# Designing a minibinder against ribosomal protein bL21

The target is bL21, a protein of the large ribosomal subunit of Chlamydia trachomatis serovar L2.

Target sequence: MEPYAVIQTGNKQYQVRKGDVIDVELLDGISEENKEVLFQDVLFTFDGEKASVGAPTVGNAVVKGELVSFVRGEKVVAYKYKKRKNYHKKIGHRQNYLRVKISDLVM

The starting design is a helical minibinder of 78 residues: PSLEFRRFSTIIPPMEEAVEQGALSQENAEEVFERLARQLRASRLSRREAREVRRMLRELADQIARRFGVEFPEFRHQ

A model of the two together, with the target as the first chain:
Amino acid sequence: MEPYAVIQTGNKQYQVRKGDVIDVELLDGISEENKEVLFQDVLFTFDGEKASVGAPTVGNAVVKGELVSFVRGEKVVAYKYKKRKNYHKKIGHRQNYLRVKISDLVM
Amino acid sequence: PSLEFRRFSTIIPPMEEAVEQGALSQENAEEVFERLARQLRASRLSRREAREVRRMLRELADQIARRFGVEFPEFRHQ
């Protein structure tokens, strides 16, 4: 069975293997000039022989990724009520993500 | 679902697969299971979420029992 890890970022968890592509919430400092992405909030690891559960994180575990692109998500529709006018207005906004290819599982 | 619940629901299914594929020693499978069970007991999950995580752990315990012949008394009920 291939090594894998479970990471937490942007209030979501991801099971990842080397070569996987995931879409995650924006992270500071990630750009076309600085594509290296480090995920240090690692909840679980399997290195091919041994599984480890974090309490809350697995010590010394890091998941490395590389920015592939910035991605625009689907519009999230929210309803807004104006008290004075007592009406319902539909408001849409887009969620933006980083598309990241997992390059290494350091466990 | 709460963040704590999603932690369990993300970790347990691939752990089940690892046990099914024989990728873990008995000792390591037992250790991971016992840590997850301890974390559930210490959790702040709602009653409904805790019940669901317990069901997931029971399924994992069943997989470990099928692989190694080991039972976990706390999760063996019917």

The site combines strand residues of the target, including Y4, V6, Q8, Q13, Q15, L43, F44, F46, A51 and V53, with loop residues such as M1, N11, K50 and G54 to P56. The binder meets it with helix 1, helix 2 and the loop between them.

All structures and outcomes here come from computation, and none has been measured by experiment. Every mutation is in the binder, and each mutant is built from and compared with the incumbent, the best design so far.

## A23L

A23L gives a poorer predicted binder. In the binder's loop, A23 rests against target M1 and F46, whereas leucine keeps only F46. The larger side chain may fit less well between them, and alanine stays.

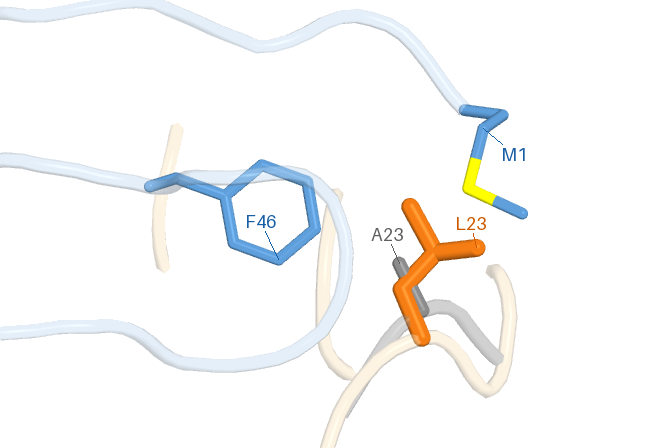
A23L beside target M1 and F46, with the old side chain in gray, the new one in orange and target residues in blue. Throughout, dashed lines are the polar contacts of just the one model drawn; only those that persist from model to model count as bonds in the text.

## V32Y

The V32Y mutant is a far poorer predicted binder. V32, on helix 2, lies against target A51 and V53. Tyrosine keeps these, adds target S52 and hydrogen-bonds to the backbone of A51. Across the interface, however, binder L3, I11 and P14 lose target Q8, V6 and Q15, respectively. The bulky ring probably shifts the binder, improving local contact at the expense of helix 1.

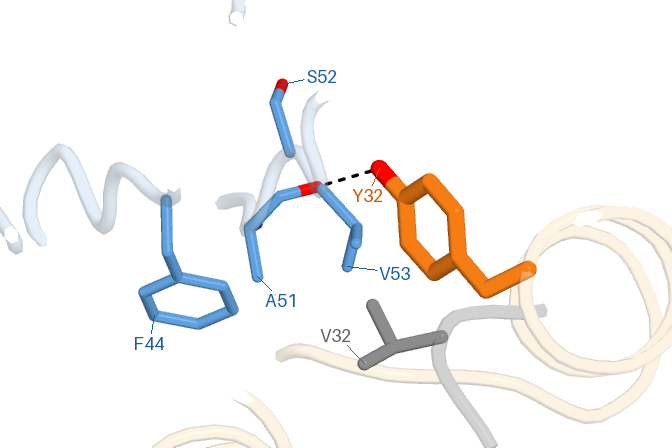
V32Y with target F44, A51, S52 and V53.

## I11W

I11W also makes a much poorer predicted binder. I11, on helix 1, sits against the hydrophobic target residues V6 and F44. With tryptophan, the binder can no longer be placed reliably, plausibly because the large indole ring does not fit the space that isoleucine fills.

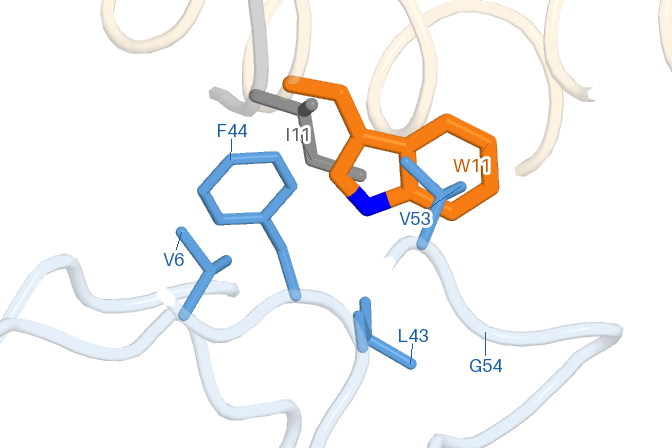
I11W with target V6, L43, F44, V53 and G54.

## A18L

With A18L, the design becomes a better predicted binder. Alanine at this helix 1 position reaches only target M1, while leucine extends to Y4, F44 and F46 as well. Covering these aromatic side chains appears to outweigh the loss of binder I11's contact with target V6 and of the hydrogen bond from binder P14's backbone to target Y4. This mutant becomes the incumbent.

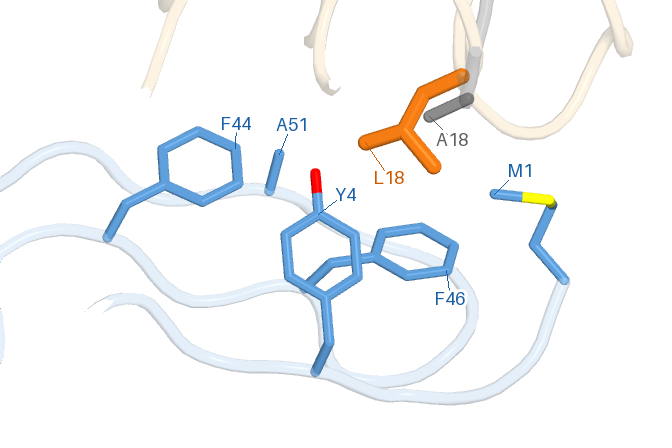
A18L with target M1, Y4, F44, F46 and A51.

## Q39N

Q39N yields a far poorer predicted binder. Q39, on helix 2, hydrogen-bonds to the backbone of target G54, and the mutant has no dependable bound arrangement. Asparagine offers the same amide on a shorter side chain, but the contacts do not establish why so modest a change costs so much.

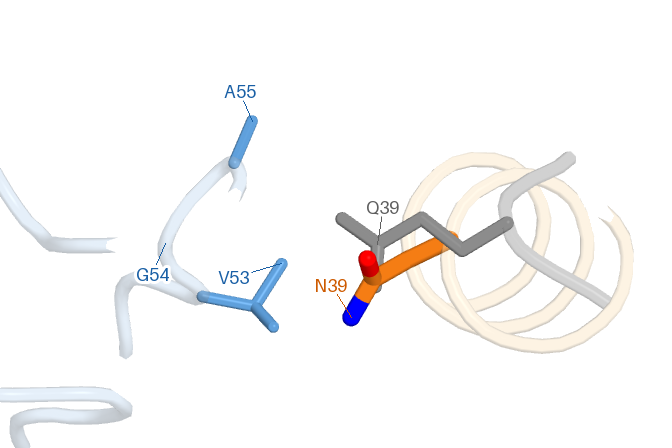
Q39N laid onto the incumbent's pose, with target V53, G54 and A55.

## E31P+V32P+R35E+L36A

Together, E31P+V32P+R35E+L36A produce a much poorer predicted binder. On helix 2, E31 grazes target K50, V32 meets target A51 and V53, and R35 and L36 also lean on V53. The mutant's position on the target is uncertain. Consecutive prolines are likely to disrupt the helix, and alanine removes hydrophobic surface, but these effects cannot be separated.

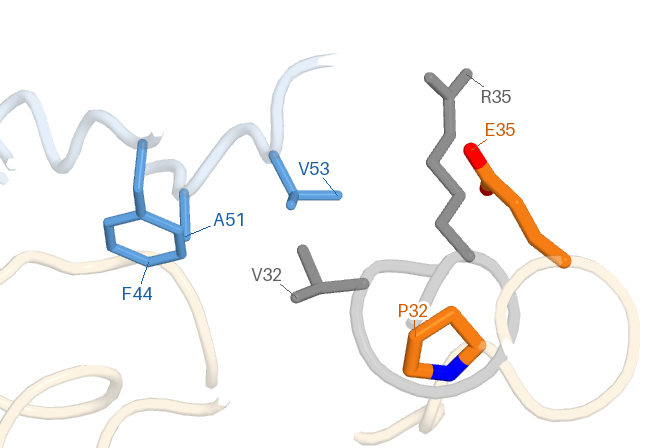
V32P and R35E laid onto the incumbent's pose, with target F44, A51 and V53.

## P14L+E30R+V32A+R35I

The combination P14L+E30R+V32A+R35I is a better predicted binder. On helix 1, P14 contacts target Y4 and Q15, while leucine contacts Y4 and F44, trading a polar neighbor for an aromatic one. On helix 2, isoleucine takes over R35's contact with target V53, and A32 only brushes V53, giving up target A51. Residue 30 makes no lasting contact in either form.

Elsewhere, binder T10 exchanges packing against target Q13 for a hydrogen bond to it, binder R7 loses its bond to the backbone of target P56, and binder L18 loses target Y4. A better hydrophobic match may explain the gain, although no single mutation can be credited. All four pass into the new incumbent.

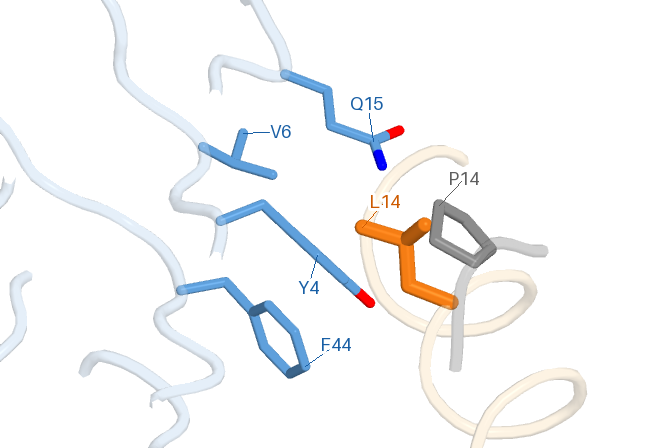
P14L with target Y4, V6, Q15 and F44.

## T10V+I11S+L14G+L24F

T10V+I11S+L14G+L24F leaves a far poorer predicted binder, and no reliable complex emerges. In the incumbent, T10 bonds to target Q13, I11 lies against target L43, F44 and V53, L14 covers target Y4 and F44, and the loop residue L24 meets target F46 and A51. Valine lacks threonine's hydroxyl, serine and glycine strip away hydrophobic bulk, and phenylalanine may crowd the loop. Any of these could contribute.

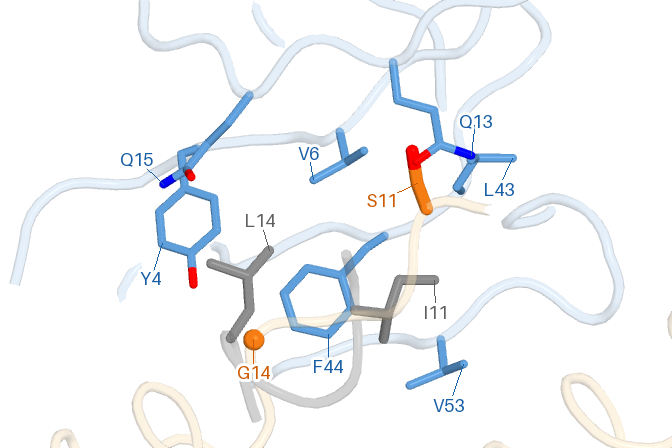
I11S and L14G laid onto the incumbent's pose, with target Y4, V6, Q13, Q15, L43, F44 and V53.

## F8Y

F8Y is about as good a predicted binder as the incumbent. Although position 8 belongs to helix 1, neither ring makes sustained contact with the target, so the added hydroxyl has no evident partner there. F8 stays.

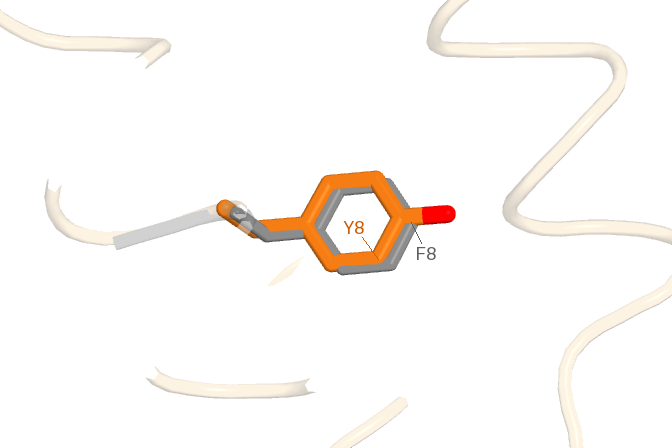
F8Y, with no target residue close enough to draw.

## E59R

Predicted binding is essentially unchanged by E59R. This charge reversal lies on helix 3, where neither side chain engages the target. Binder R7 regains its hydrogen bond to the backbone of target P56 without apparent benefit, and the incumbent stands.

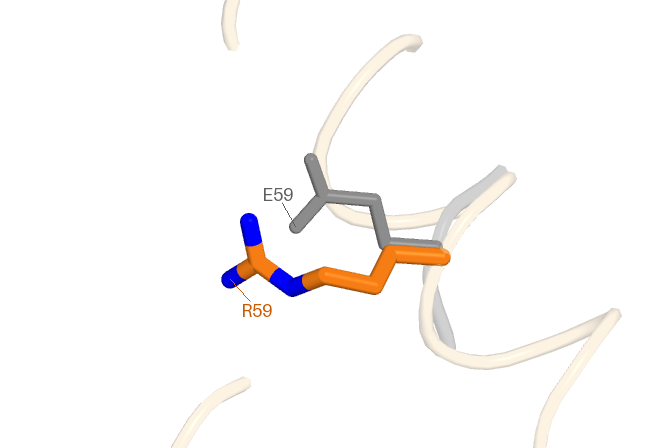
E59R, with no target residue near enough to show.

## Q39D

The Q39D mutant is neither a better nor a poorer predicted binder. In this incumbent, Q39 rests on target A55 instead of bonding to G54, and aspartate makes glancing contact with target V53, G54 and A55. Aspartate is as short as asparagine, so length alone cannot explain the Q39N result. The intervening mutations may have made this position less important. Glutamine is retained.

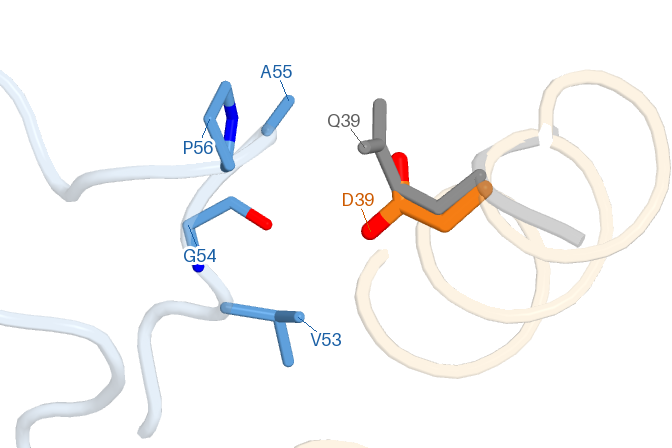
Q39D with target V53, G54, A55 and P56.

## L3E+Q21Y+I35T+L36Q

L3E+Q21Y+I35T+L36Q comes out level with the incumbent as a predicted binder. On helix 1, L3 touches target Q8 and N11, while glutamate loses N11 but keeps Q8 and hydrogen-bonds to it. Y21 meets target M1 as Q21 does, and T35 and Q36 preserve helix 2's contact with target V53. These positions seem to accept polar side chains, though gains and losses could be cancelling. None of the mutations is kept.

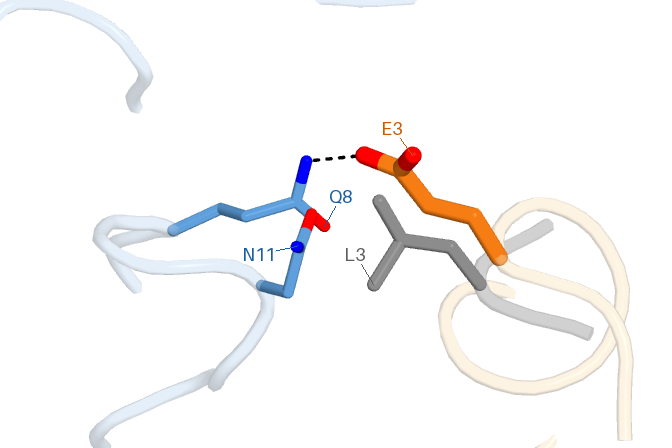
L3E with target Q8 and N11.

## L18R+A23R+A32K+Q39K

A much poorer predicted binder results from L18R+A23R+A32K+Q39K. The incumbent sets L18 against target M1, F44 and F46, A23 against F46, A32 near V53 and Q39 against A55. The mutant puts long, positively charged side chains opposite all these nonpolar surfaces and cannot be placed with confidence. Crowding and the cost of burying charge are both plausible causes.

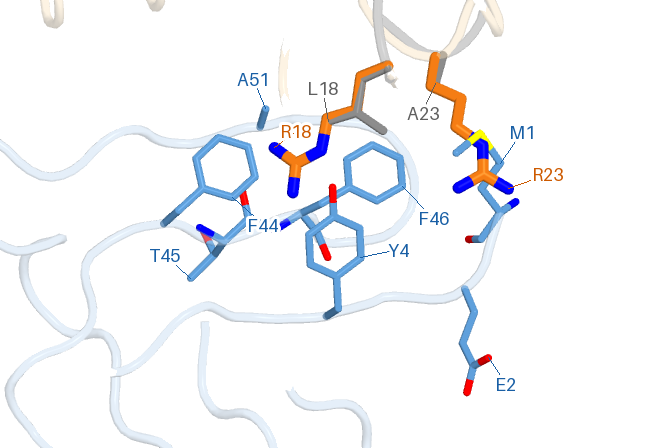
L18R and A23R laid onto the incumbent's pose, with target M1, E2, Y4, F44, T45, F46 and A51.

## Q21K

Q21K makes no appreciable difference to predicted binding. Both side chains lie against target M1 from the end of helix 1. Lysine can probably offer its hydrocarbon stem while leaving its charge in solvent. Q21 remains.

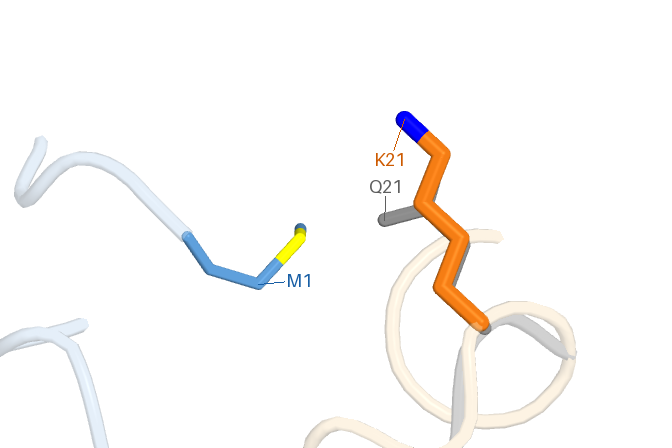
Q21K beside target M1.

## L14E+Q21K+A32L+I35R

Combining L14E+Q21K+A32L+I35R gives a poorer predicted binder. E14 keeps leucine's contacts with target Y4 and F44, adds V6, and hydrogen-bonds to Y4 and Q15. L32 reaches target A51, S52 and V53, while K21 and R35 still meet target M1 and V53, respectively. Binder R7 regains its bond to target P56, but binder L3 loses target Q8 and N11, and binder T10 touches target Q13 without bonding to it.

Since Q21K is neutral alone, the other mutations are likelier causes. A carboxylate beside F44 may cost more than its hydrogen bonds repay, or bulk at position 32 may displace helix 1, as suspected for V32Y.

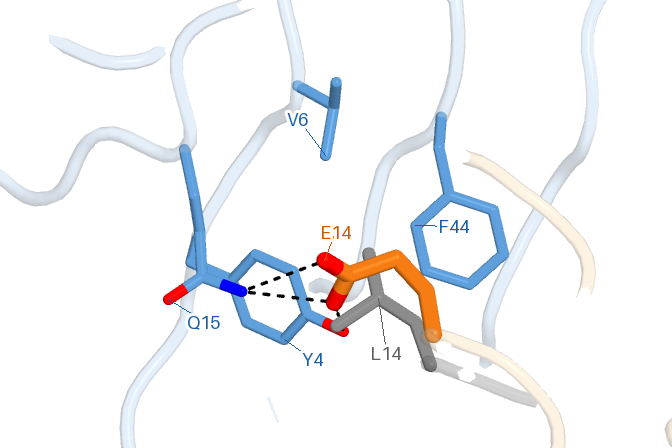
L14E with target Y4, V6, Q15 and F44.

## R6K+I11L+M15K+I35A

R6K+I11L+M15K+I35A is a far poorer predicted binder, with no trustworthy placement on the target. In the incumbent, R6 bonds to the backbone of target N11, I11 and M15 both meet target F44, and I35 meets target V53. The mutant removes a guanidinium group, alters the branching at 11, brings charge toward F44 and shortens residue 35. Their individual shares are unresolved.

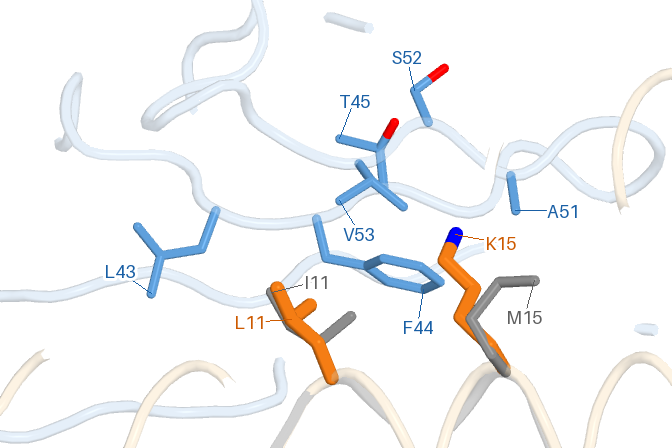
I11L and M15K laid onto the incumbent's pose, with target L43, F44, T45, A51, S52 and V53.

## What the target wants from a binder

The best design carries A18L and P14L+E30R+V32A+R35I. It is a better predicted binder than the start, with a confidently modelled interface.

Final sequence: PSLEFRRFSTIIPLMEELVEQGALSQENAREAFEILARQLRASRLSRREAREVRRMLRELADQIARRFGVEFPEFRHQ

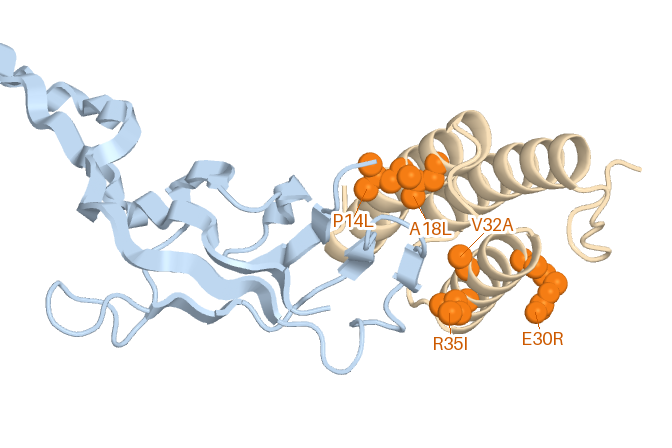
The final complex, with the target in pale blue, the binder in pale orange and side chains that differ from the start as orange spheres.

The predictions favor medium-sized hydrophobic side chains over the target's Y4, F44 and F46. Binder I11, L14, M15 and L18 surround F44, and A23 and L24 continue the cover over F46. Leucine at 18 has the clearest support, being the only mutation to help on its own. On helix 2, the favored design has a small residue at 32, with I35 and L36 against target V53.

Around this core, binder R6, T10 and N28 supply hydrogen bonds to the target's N11 backbone, Q13 and A51 backbone, though none is tested alone. Binder positions 8, 21 and 59 tolerate the substitutions tried, while the response at 39 varies with the side chain or its background.

The predictions disfavor tryptophan at binder position 11, leucine at 23, tyrosine at 32 and, in the background tested, asparagine at 39. Combined mutants also argue against prolines in helix 2 and against shrinking or charging the hydrophobic core. Extra contacts and hydrogen bonds are favored only so far as they leave the rest of the interface well seated.